# Substitutions in a nanobody against a carrier domain-containing protein

The target was a carrier domain-containing protein from Actinomycetes.

Target sequence: MTDTPSERPGADQIAAGVTAFLHERVKVTPDPEQDLFAAGLVSSMFAMELVVHLEREHDIVIAGPDLVLDNFRSVRRMTDLVLRLREEPVASGA

Starting nanobody, numbered sequentially along the chain: QLQLQESGPGLVKPSETLSLTCTVSGGSVSDDNAINGWIRQPPGKGLEWIGDIRHDGSTNYNPSLENRVTISVDTSKNQFSLKLSSVTAADTAVYYCARINEIPGTLNSNLVRGQGTLVTVSS

Folding the sequences together gives this model.
Amino acid sequence: MTDTPSERPGADQIAAGVTAFLHERVKVTPDPEQDLFAAGLVSSMFAMELVVHLEREHDIVIAGPDLVLDNFRSVRRMTDLVLRLREEPVASGA
Amino acid sequence: QLQLQESGPGLVKPSETLSLTCTVSGGSVSDDNAINGWIRQPPGKGLEWIGDIRHDGSTNYNPSLENRVTISVDTSKNQFSLKLSSVTAADTAVYYCARINEIPGTLNSNLVRGQGTLVTVSS
Repeated sequence: MTDTPSERPGADQIAAGVTAFLHERVKVTPDPEQDLFAAGLVSSMFAMELVVHLEREHDIVIAGPDLVLDNFRSVRRMTDLVLRLREEPVASGA
Repeated sequence: QLQLQESGPGLVKPSETLSLTCTVSGGSVSDDNAINGWIRQPPGKGLEWIGDIRHDGSTNYNPSLENRVTISVDTSKNQFSLKLSSVTAADTAVYYCARINEIPGTLNSNLVRGQGTLVTVSS
């Protein structure tokens, strides 16, 4: 199915990276499904830092309909977003 | 459409207070779902969230800065502001004001950022 070696991070590695970033920047270590915003665990304004981090870390573009708070609401949602966007053609990026 | 514009001095001396104002146009600073706040990008580094203030006046500050940060709103001028006290060279950055409307929809339609203003901390 894929010709590419598995040197790109998988779902578990992406999730671990996002969790480490949250711990470093805002001192939280959430469960993968935990809602970061609803419980006041993290300010939704912090999502702007998350967008930039994910774009730089995974060489993706998060724009248009993907730039929604729900995509950053949990470690799992961010992991799913990264997995989807890194498979899209470069021409769909800004 | 909602727009944000930063204003304030571009040069601040060490140990003094950095003070910036963000003017909101095309919308209200105090909408029920509004979160207004500040982020910055030091030279050669990533974005850093500073803090924000909600319509009800509650604040949320970055733990690394919270002892030095005050964010406030002036509804009569449709503005919100940042004060960052006791600045050092490490506080040199491009400062952006930002606004999120916490409603369903895209961040593009619910997130607005100013163009940014460079503030240099220097003797």

Every structure and change in binding described here was predicted, not measured.

## p.Ile35Lys

Ile35, in the binder's CDR1, brushed target Ser44 and Met45. Replacing it with lysine was predicted to be damaging, and the starting design remained the running best. The mutant had no reliable pose, possibly because a charge was poorly suited to the edge of a hydrophobic methionine.

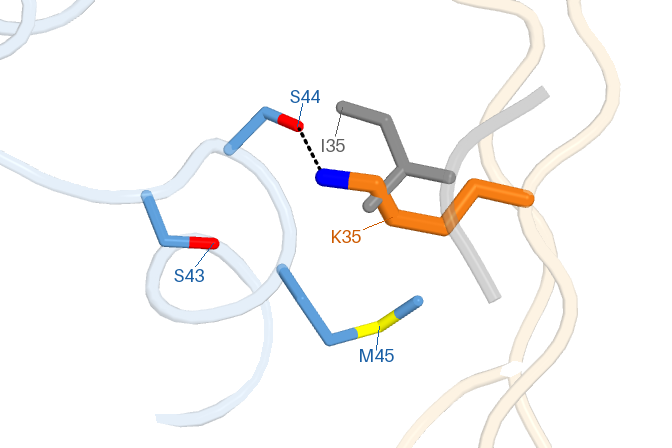
p.Ile35Lys, with the old side chain in gray, the new one in orange, and target Ser43, Ser44 and Met45 in blue. The close-ups each come from a single predicted structure, whose polar contacts are dashed; the text goes by what most predictions agree on, which may be fewer bonds.

## p.Leu111Phe

In CDR3, binder Leu111 rested against target Met48. Phenylalanine was predicted to be tolerated, with essentially no change, and was not carried forward. The ring met the same methionine, suggesting that either hydrophobic side chain could supply this contact.

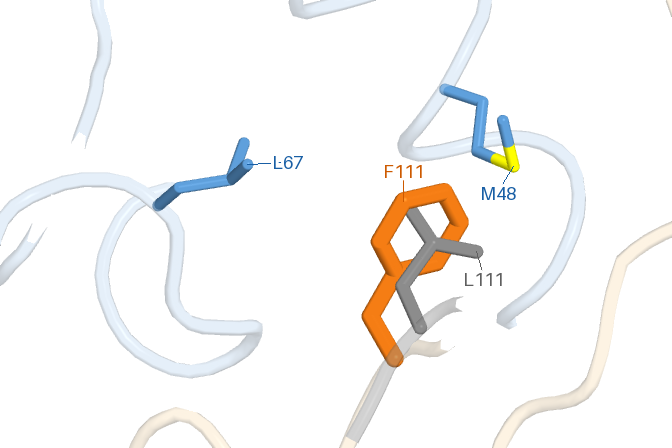
p.Leu111Phe beside target Met48 and Leu67.

## p.Leu107Asp

Binder Leu107, in CDR3, lay against target Leu67, Leu69 and Phe72, with a backbone-to-backbone hydrogen bond to Leu67. Aspartate was predicted to be advantageous, and this mutant became the running best.

Asp107 formed a salt bridge and a backbone hydrogen bond with target Arg73, despite lying near the like charge of target Asp70. Binder Asn108 gained hydrogen bonds to target Leu69 and Asp70, while binder Glu102 lost its bond to target Ser44. The loop appeared to have shifted, exchanging hydrophobic contacts at this position for a polar network.

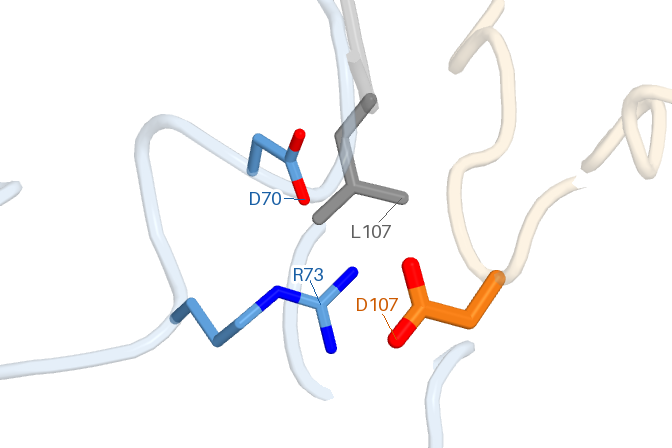
p.Leu107Asp near target Asp70 and Arg73, with the old binder laid onto the new pose.

## p.Ser109Asp

Ser109 of the binder's CDR3 leaned on target Leu69, and their backbones were hydrogen-bonded. Here aspartate was predicted to be severely damaging. The mutant could not be placed with confidence. Another carboxylate, near a leucine and the acidic target Asp70, may have disrupted the backbone pairing.

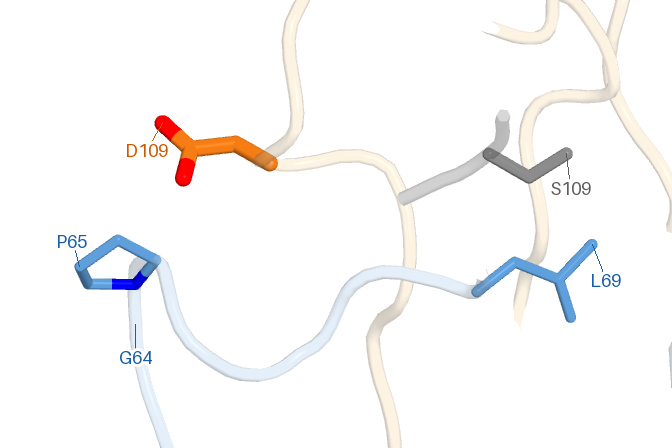
p.Ser109Asp laid onto the earlier pose, with target Gly64, Pro65 and Leu69.

## p.Asn108Phe

Binder Asn108, in CDR3, hydrogen-bonded to the backbones of target Leu69 and Asp70 and to the Asp70 side chain, against which it also sat. The prediction for phenylalanine was strongly damaging. No dependable complex emerged, plausibly because the ring lacked the amide's hydrogen-bond donor and acceptor.

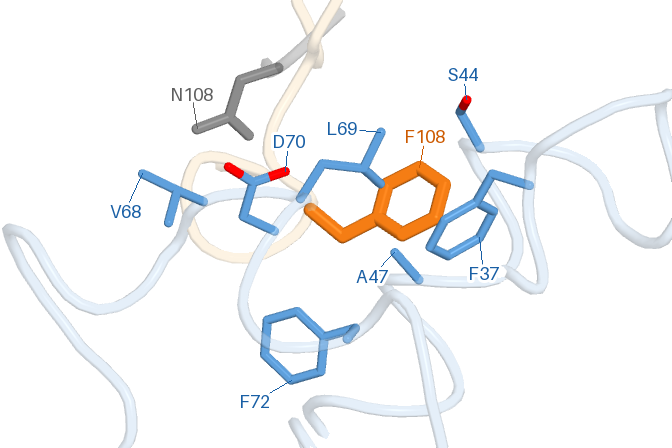
p.Asn108Phe laid onto the earlier pose, among target residues including Leu69, Asp70 and Phe72.

## p.Ile35Trp/p.Gly37Ser/p.Asn108Thr

The binder's CDR1 residues Ile35 and Gly37 grazed target Met45, while its Asn108 bonded to target Leu69 and Asp70. Introducing tryptophan, serine and threonine, respectively, was predicted to be highly damaging and left the pose uncertain. Threonine, though polar, may have lacked asparagine's reach, but its effect could not be separated from the CDR1 changes.

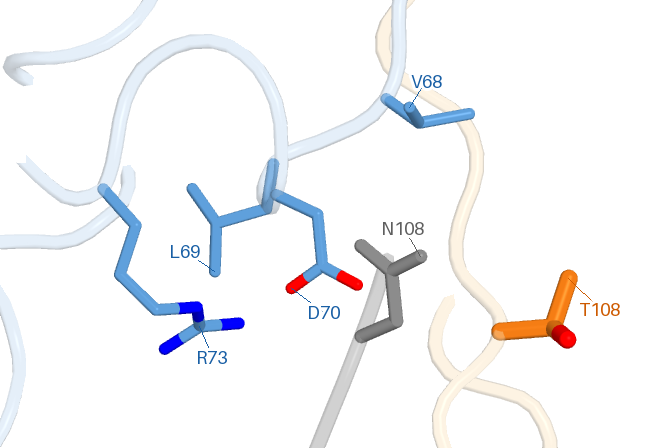
p.Asn108Thr laid onto the earlier pose, with target Val68, Leu69, Asp70 and Arg73.

## p.Asp107Tyr

Binder Asp107 held target Arg73 through a salt bridge and a backbone hydrogen bond. Tyrosine in its place was predicted to be severely damaging. There was no trustworthy pose to inspect, but a neutral phenol could not have preserved the charge pair, a likely cause.

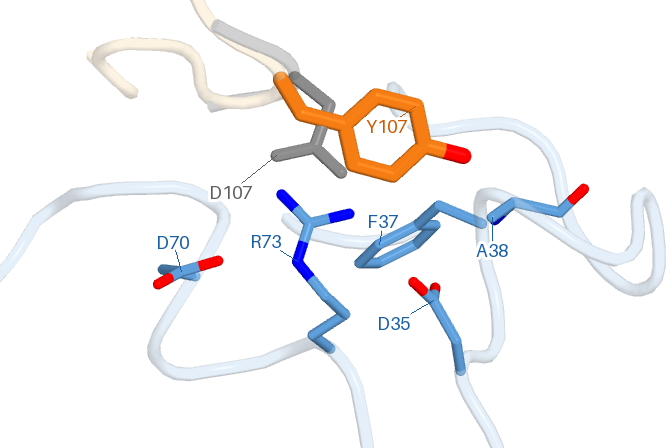
p.Asp107Tyr among target Asp35, Phe37, Ala38, Asp70 and Arg73.

## p.Asp107Trp

The same binder aspartate, paired with target Arg73 and close to target Asp70, was changed to tryptophan. This was predicted to be strongly damaging, with no settled binding mode. Relieving the repulsion from Asp70 apparently did not compensate for adding bulk and losing the salt bridge.

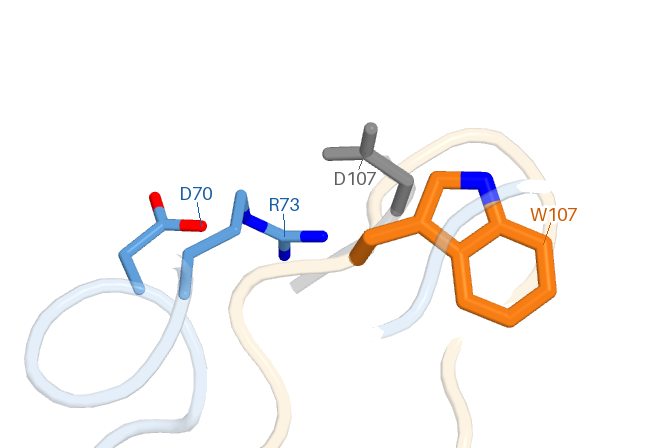
p.Asp107Trp laid onto the earlier pose, beside target Asp70 and Arg73.

## p.Arg99Tyr

Arg99, in the binder's CDR3, made only glancing contact with target Met48. Tyrosine was predicted to be highly damaging. It found no steady partner on the target, and hydrogen bonds disappeared further along the loop: from the binder's Asp107 backbone to target Arg73, and from binder Asn108 to the target backbone. Arg99 may therefore have helped to shape CDR3.

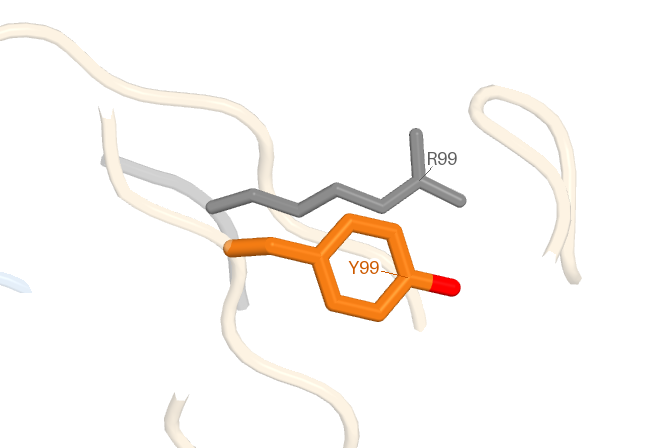
p.Arg99Tyr, with no target residue close enough to be drawn.

## p.Ala98Ser/p.Asn108Lys/p.Leu111Val

Binder Ala98 touched target Met48, and binder Asn108 bonded to target Leu69 and Asp70. In the running best, binder Leu111 nestled among target Ala47, Met48, Leu67, Val68, Leu69 and Phe72, pairing its backbone with Leu67. Together, these CDR3 substitutions were predicted to be severely damaging, and no reliable pose remained. Losing the amide or underfilling the hydrophobic pocket could each have contributed.

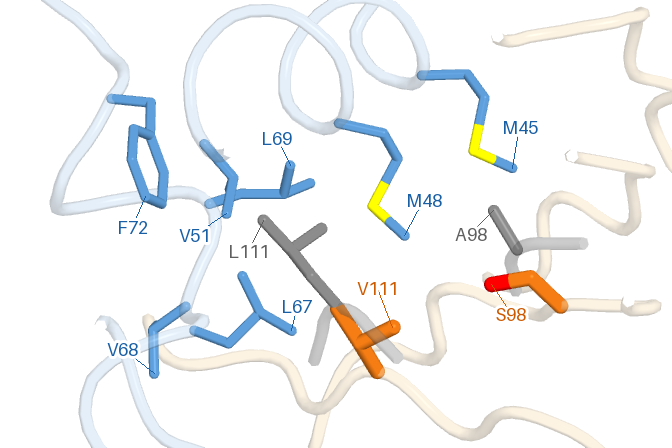
p.Ala98Ser/p.Leu111Val among target residues including Met45, Met48, Leu67 and Phe72.

## p.Arg99Gln/p.Asp107Asn/p.Leu111Val

On the binder, Arg99 skimmed target Met48, Asp107 paired with target Arg73, and Leu111 filled the hydrophobic pocket. Changing them to glutamine, asparagine and valine was predicted to be strongly damaging. The complex became uncertain, perhaps through loss of the salt bridge, loop support or pocket packing, although no single cause was isolated.

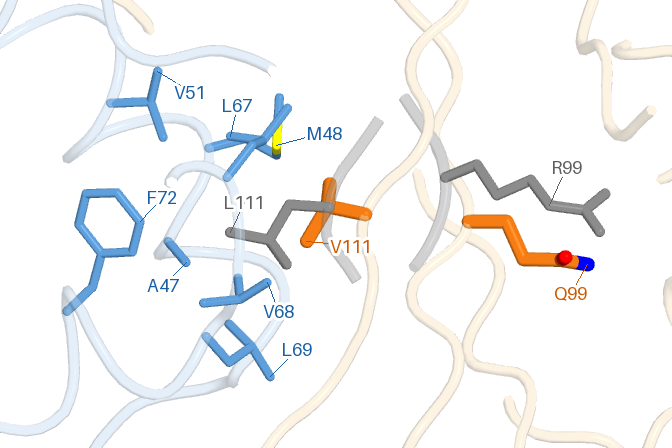
p.Arg99Gln/p.Leu111Val with target residues including Ala47, Met48, Leu67 and Phe72.

## p.Ile100Val

Binder Ile100, in CDR3, pressed against target Ser44 and Met45. Shortening it to valine was predicted to be advantageous, and the substitution joined Asp107 in the running best. Val100 kept both partners, while binder Ile35 now packed against target Met45. The smaller side chain may have let CDR1 settle closer to the helix.

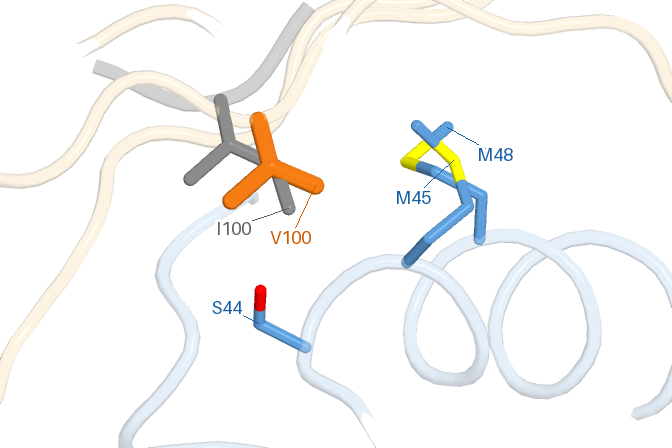
p.Ile100Val against target Ser44, Met45 and Met48.

## p.Asp32Arg/p.Ala98Val/p.Asn110Tyr

Binder Asp32, in CDR1, had no stable target contact. In CDR3, Ala98 lay on target Met48, and Asn110 brushed target Leu67 and Val68. The combination was predicted to be advantageous, so all three substitutions entered the running best.

Binder Val98 reached target Met45 as well as Met48, whereas Arg32 still had no steady partner and Tyr110 kept only the light contacts. Fuller packing against the methionines was a plausible explanation, but valine was not tested alone.

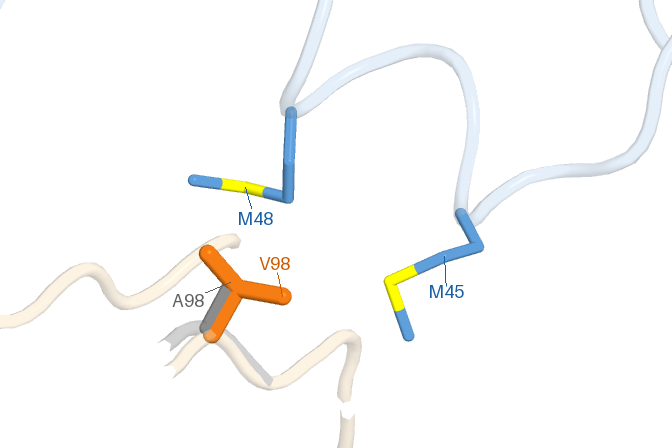
p.Ala98Val beside target Met45 and Met48.

## p.Val98Tyr

Binder Val98, which contacted target Met45 and Met48, was enlarged to tyrosine. The mutant was predicted to be severely damaging. Tyr98 retained only Met48. Binder Trp49 gained packing on target Met45, but binder Ile35 and Val100 lost theirs, and binder Leu47 no longer rested on target His53. The ring was probably too large, displacing its neighbours.

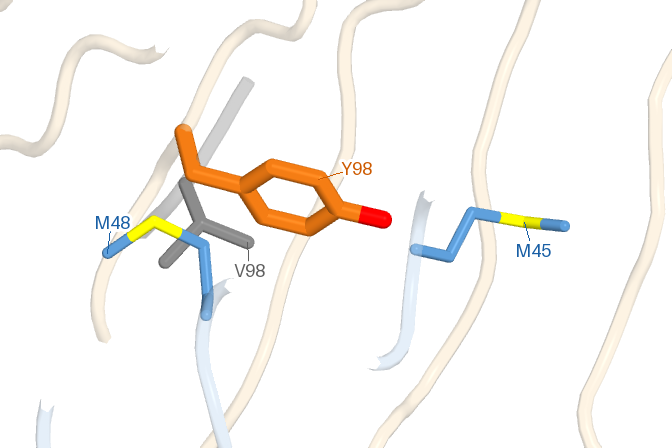
p.Val98Tyr with target Met45 and Met48.

## p.Leu111Trp

Binder Leu111 sat among target Ala47, Met48, Leu67, Val68 and Phe72, with its backbone bonded to Leu67. Tryptophan was predicted to be highly damaging. It kept these contacts, added packing on target Ser44 and Leu69, and hydrogen-bonded to the Ser44 backbone, while binder Leu47 lost target His53. The local contacts did not explain the outcome, though the bulky indole may have altered how the nanobody sat.

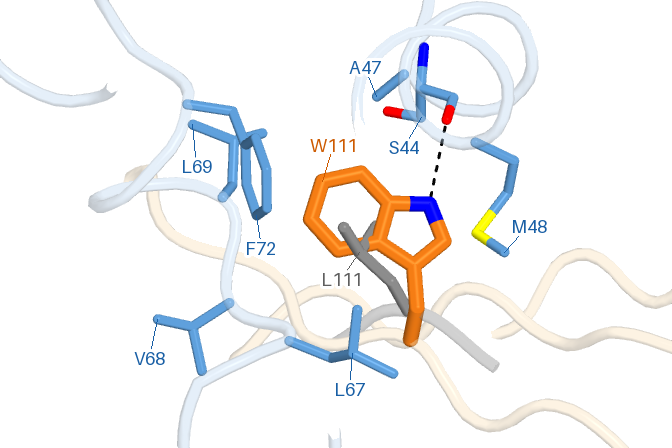
p.Leu111Trp among target residues including Ser44, Met48, Leu67 and Phe72.

## p.Gly37Ile/p.Asp52Met/p.Asn108Leu

Target Met45 was touched lightly by binder Gly37 and more fully by Asp52 of CDR2, while binder Asn108 bonded to target Leu69 and Asp70. Making all three binder positions hydrophobic was predicted to be strongly damaging. No convincing pose was found. Crowding around Met45 and loss of the amide's hydrogen bonds were both possible causes.

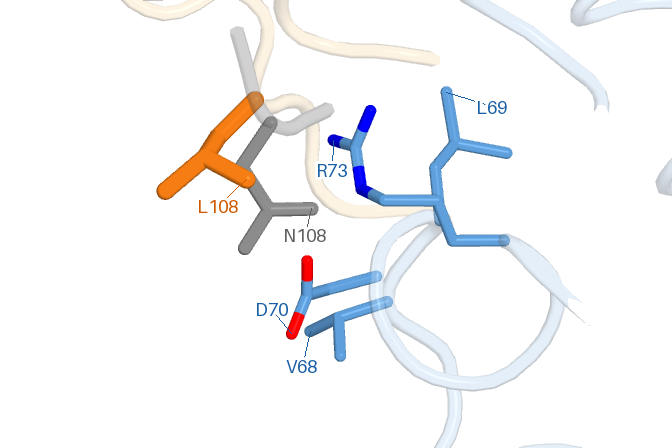
p.Asn108Leu near target Val68, Leu69, Asp70 and Arg73.

## p.Asn108Pro

Proline replaced binder Asn108, the hydrogen-bonding partner of target Leu69 and Asp70. The predicted effect was severely damaging. Pro108 made no lasting target contact, binder Asp107 lost its salt bridge and hydrogen bond to target Arg73, and binder Leu47 lost target His53. Binder Glu102 instead bonded to and rested on target Ser44. Lacking the amide side chain and restricting the backbone, proline probably undid the loop's arrangement.

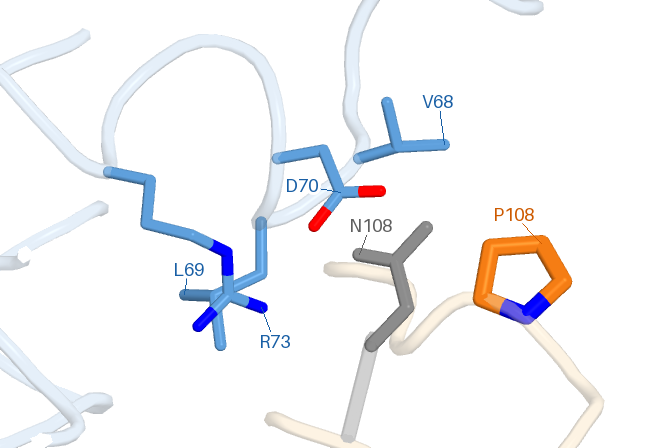
p.Asn108Pro with target Val68, Leu69, Asp70 and Arg73.

## p.Ile35Phe/p.Asn36Phe/p.Arg99Val

Binder Ile35 packed against target Met45, which binder Asn36 only grazed, and binder Arg99 skimmed target Met48. This combination was predicted to be damaging and was set aside. Both phenylalanines merely brushed Met45, with Phe35 also grazing target Ser44. Val99 had no steady contact, and binder Leu47 lost target His53. Looser CDR1 packing or altered CDR3 support may have been responsible.

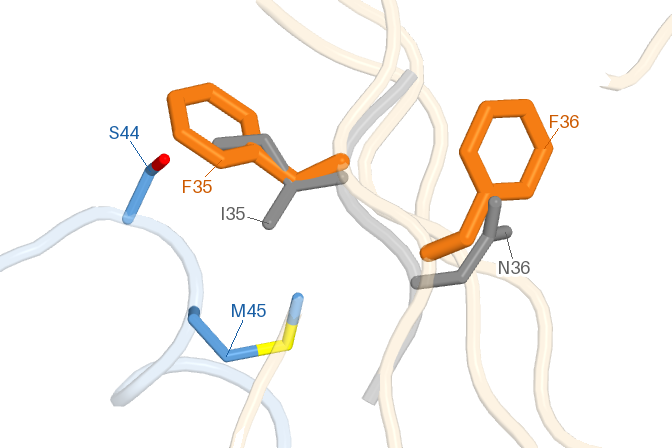
p.Ile35Phe/p.Asn36Phe beside target Ser44 and Met45.

## p.Val112Tyr

Val112, in the binder's CDR3, made marginal contact with target Met48. Tyrosine was predicted to be advantageous and was added to the running best. Its contact with Met48 remained marginal, so the interface contacts did not explain the gain.

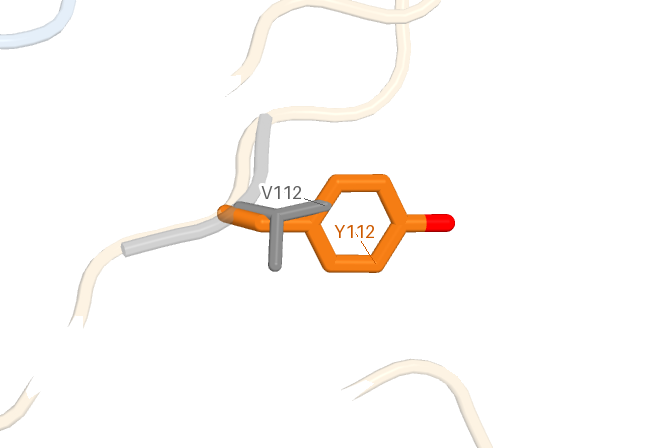
p.Val112Tyr, with no target residue near enough to be shown.

## The overall best design

The best design carried p.Asp32Arg/p.Ala98Val/p.Ile100Val/p.Leu107Asp/p.Asn110Tyr/p.Val112Tyr. Relative to the start, this set was predicted to be strongly advantageous, and its interface was modelled with confidence.

Final sequence: QLQLQESGPGLVKPSETLSLTCTVSGGSVSDRNAINGWIRQPPGKGLEWIGDIRHDGSTNYNPSLENRVTISVDTSKNQFSLKLSSVTAADTAVYYCVRVNEIPGTDNSYLYRGQGTLVTVSS

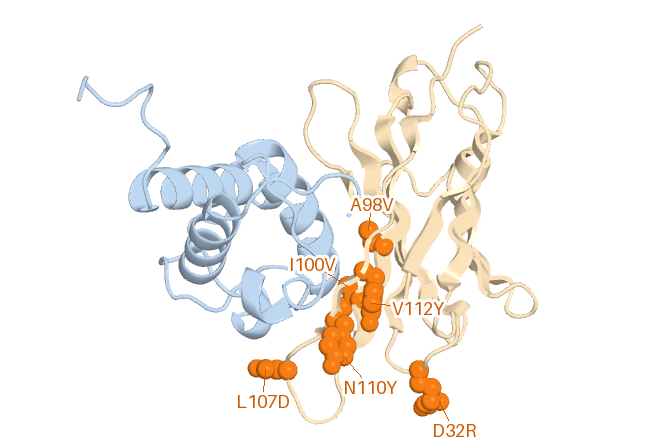
The whole final complex, with the target in pale blue, the binder in pale orange, and side chains that differ from the start as orange spheres.

## What this target wanted from a binder

The predictions favored compact hydrophobic side chains against the target helix bearing Met45 and Met48: isoleucine at binder position 35 and valines at 98 and 100, although Val98 was introduced only in combination. Binder Leu111 suited the pocket between that helix and target Leu67, Leu69 and Phe72. Phenylalanine was tolerated at 111, but was tried only in the starting design.

Beside this patch, the predictions favored precise polar contacts from CDR3. Binder Asp107 paired with target Arg73, binder Asn108 bonded to target Leu69 and Asp70, and the backbones of binder Ser109 and Leu111 paired with target Leu69 and Leu67. The framework, which was not varied, extended the final interface: its Ile39 and Leu47 lay along the target helix, Gln41 and Tyr96 hydrogen-bonded to target Arg56, and Arg113 formed a salt bridge with target Glu55.

On the binder, the predictions disfavored tyrosine at 98, tryptophan at 111, aromatic rings at 107, lysine at 35 and aspartate at 109. Every mutant that replaced Asn108 or Arg99 was also predicted to be damaging, even though Arg99 scarcely met the target.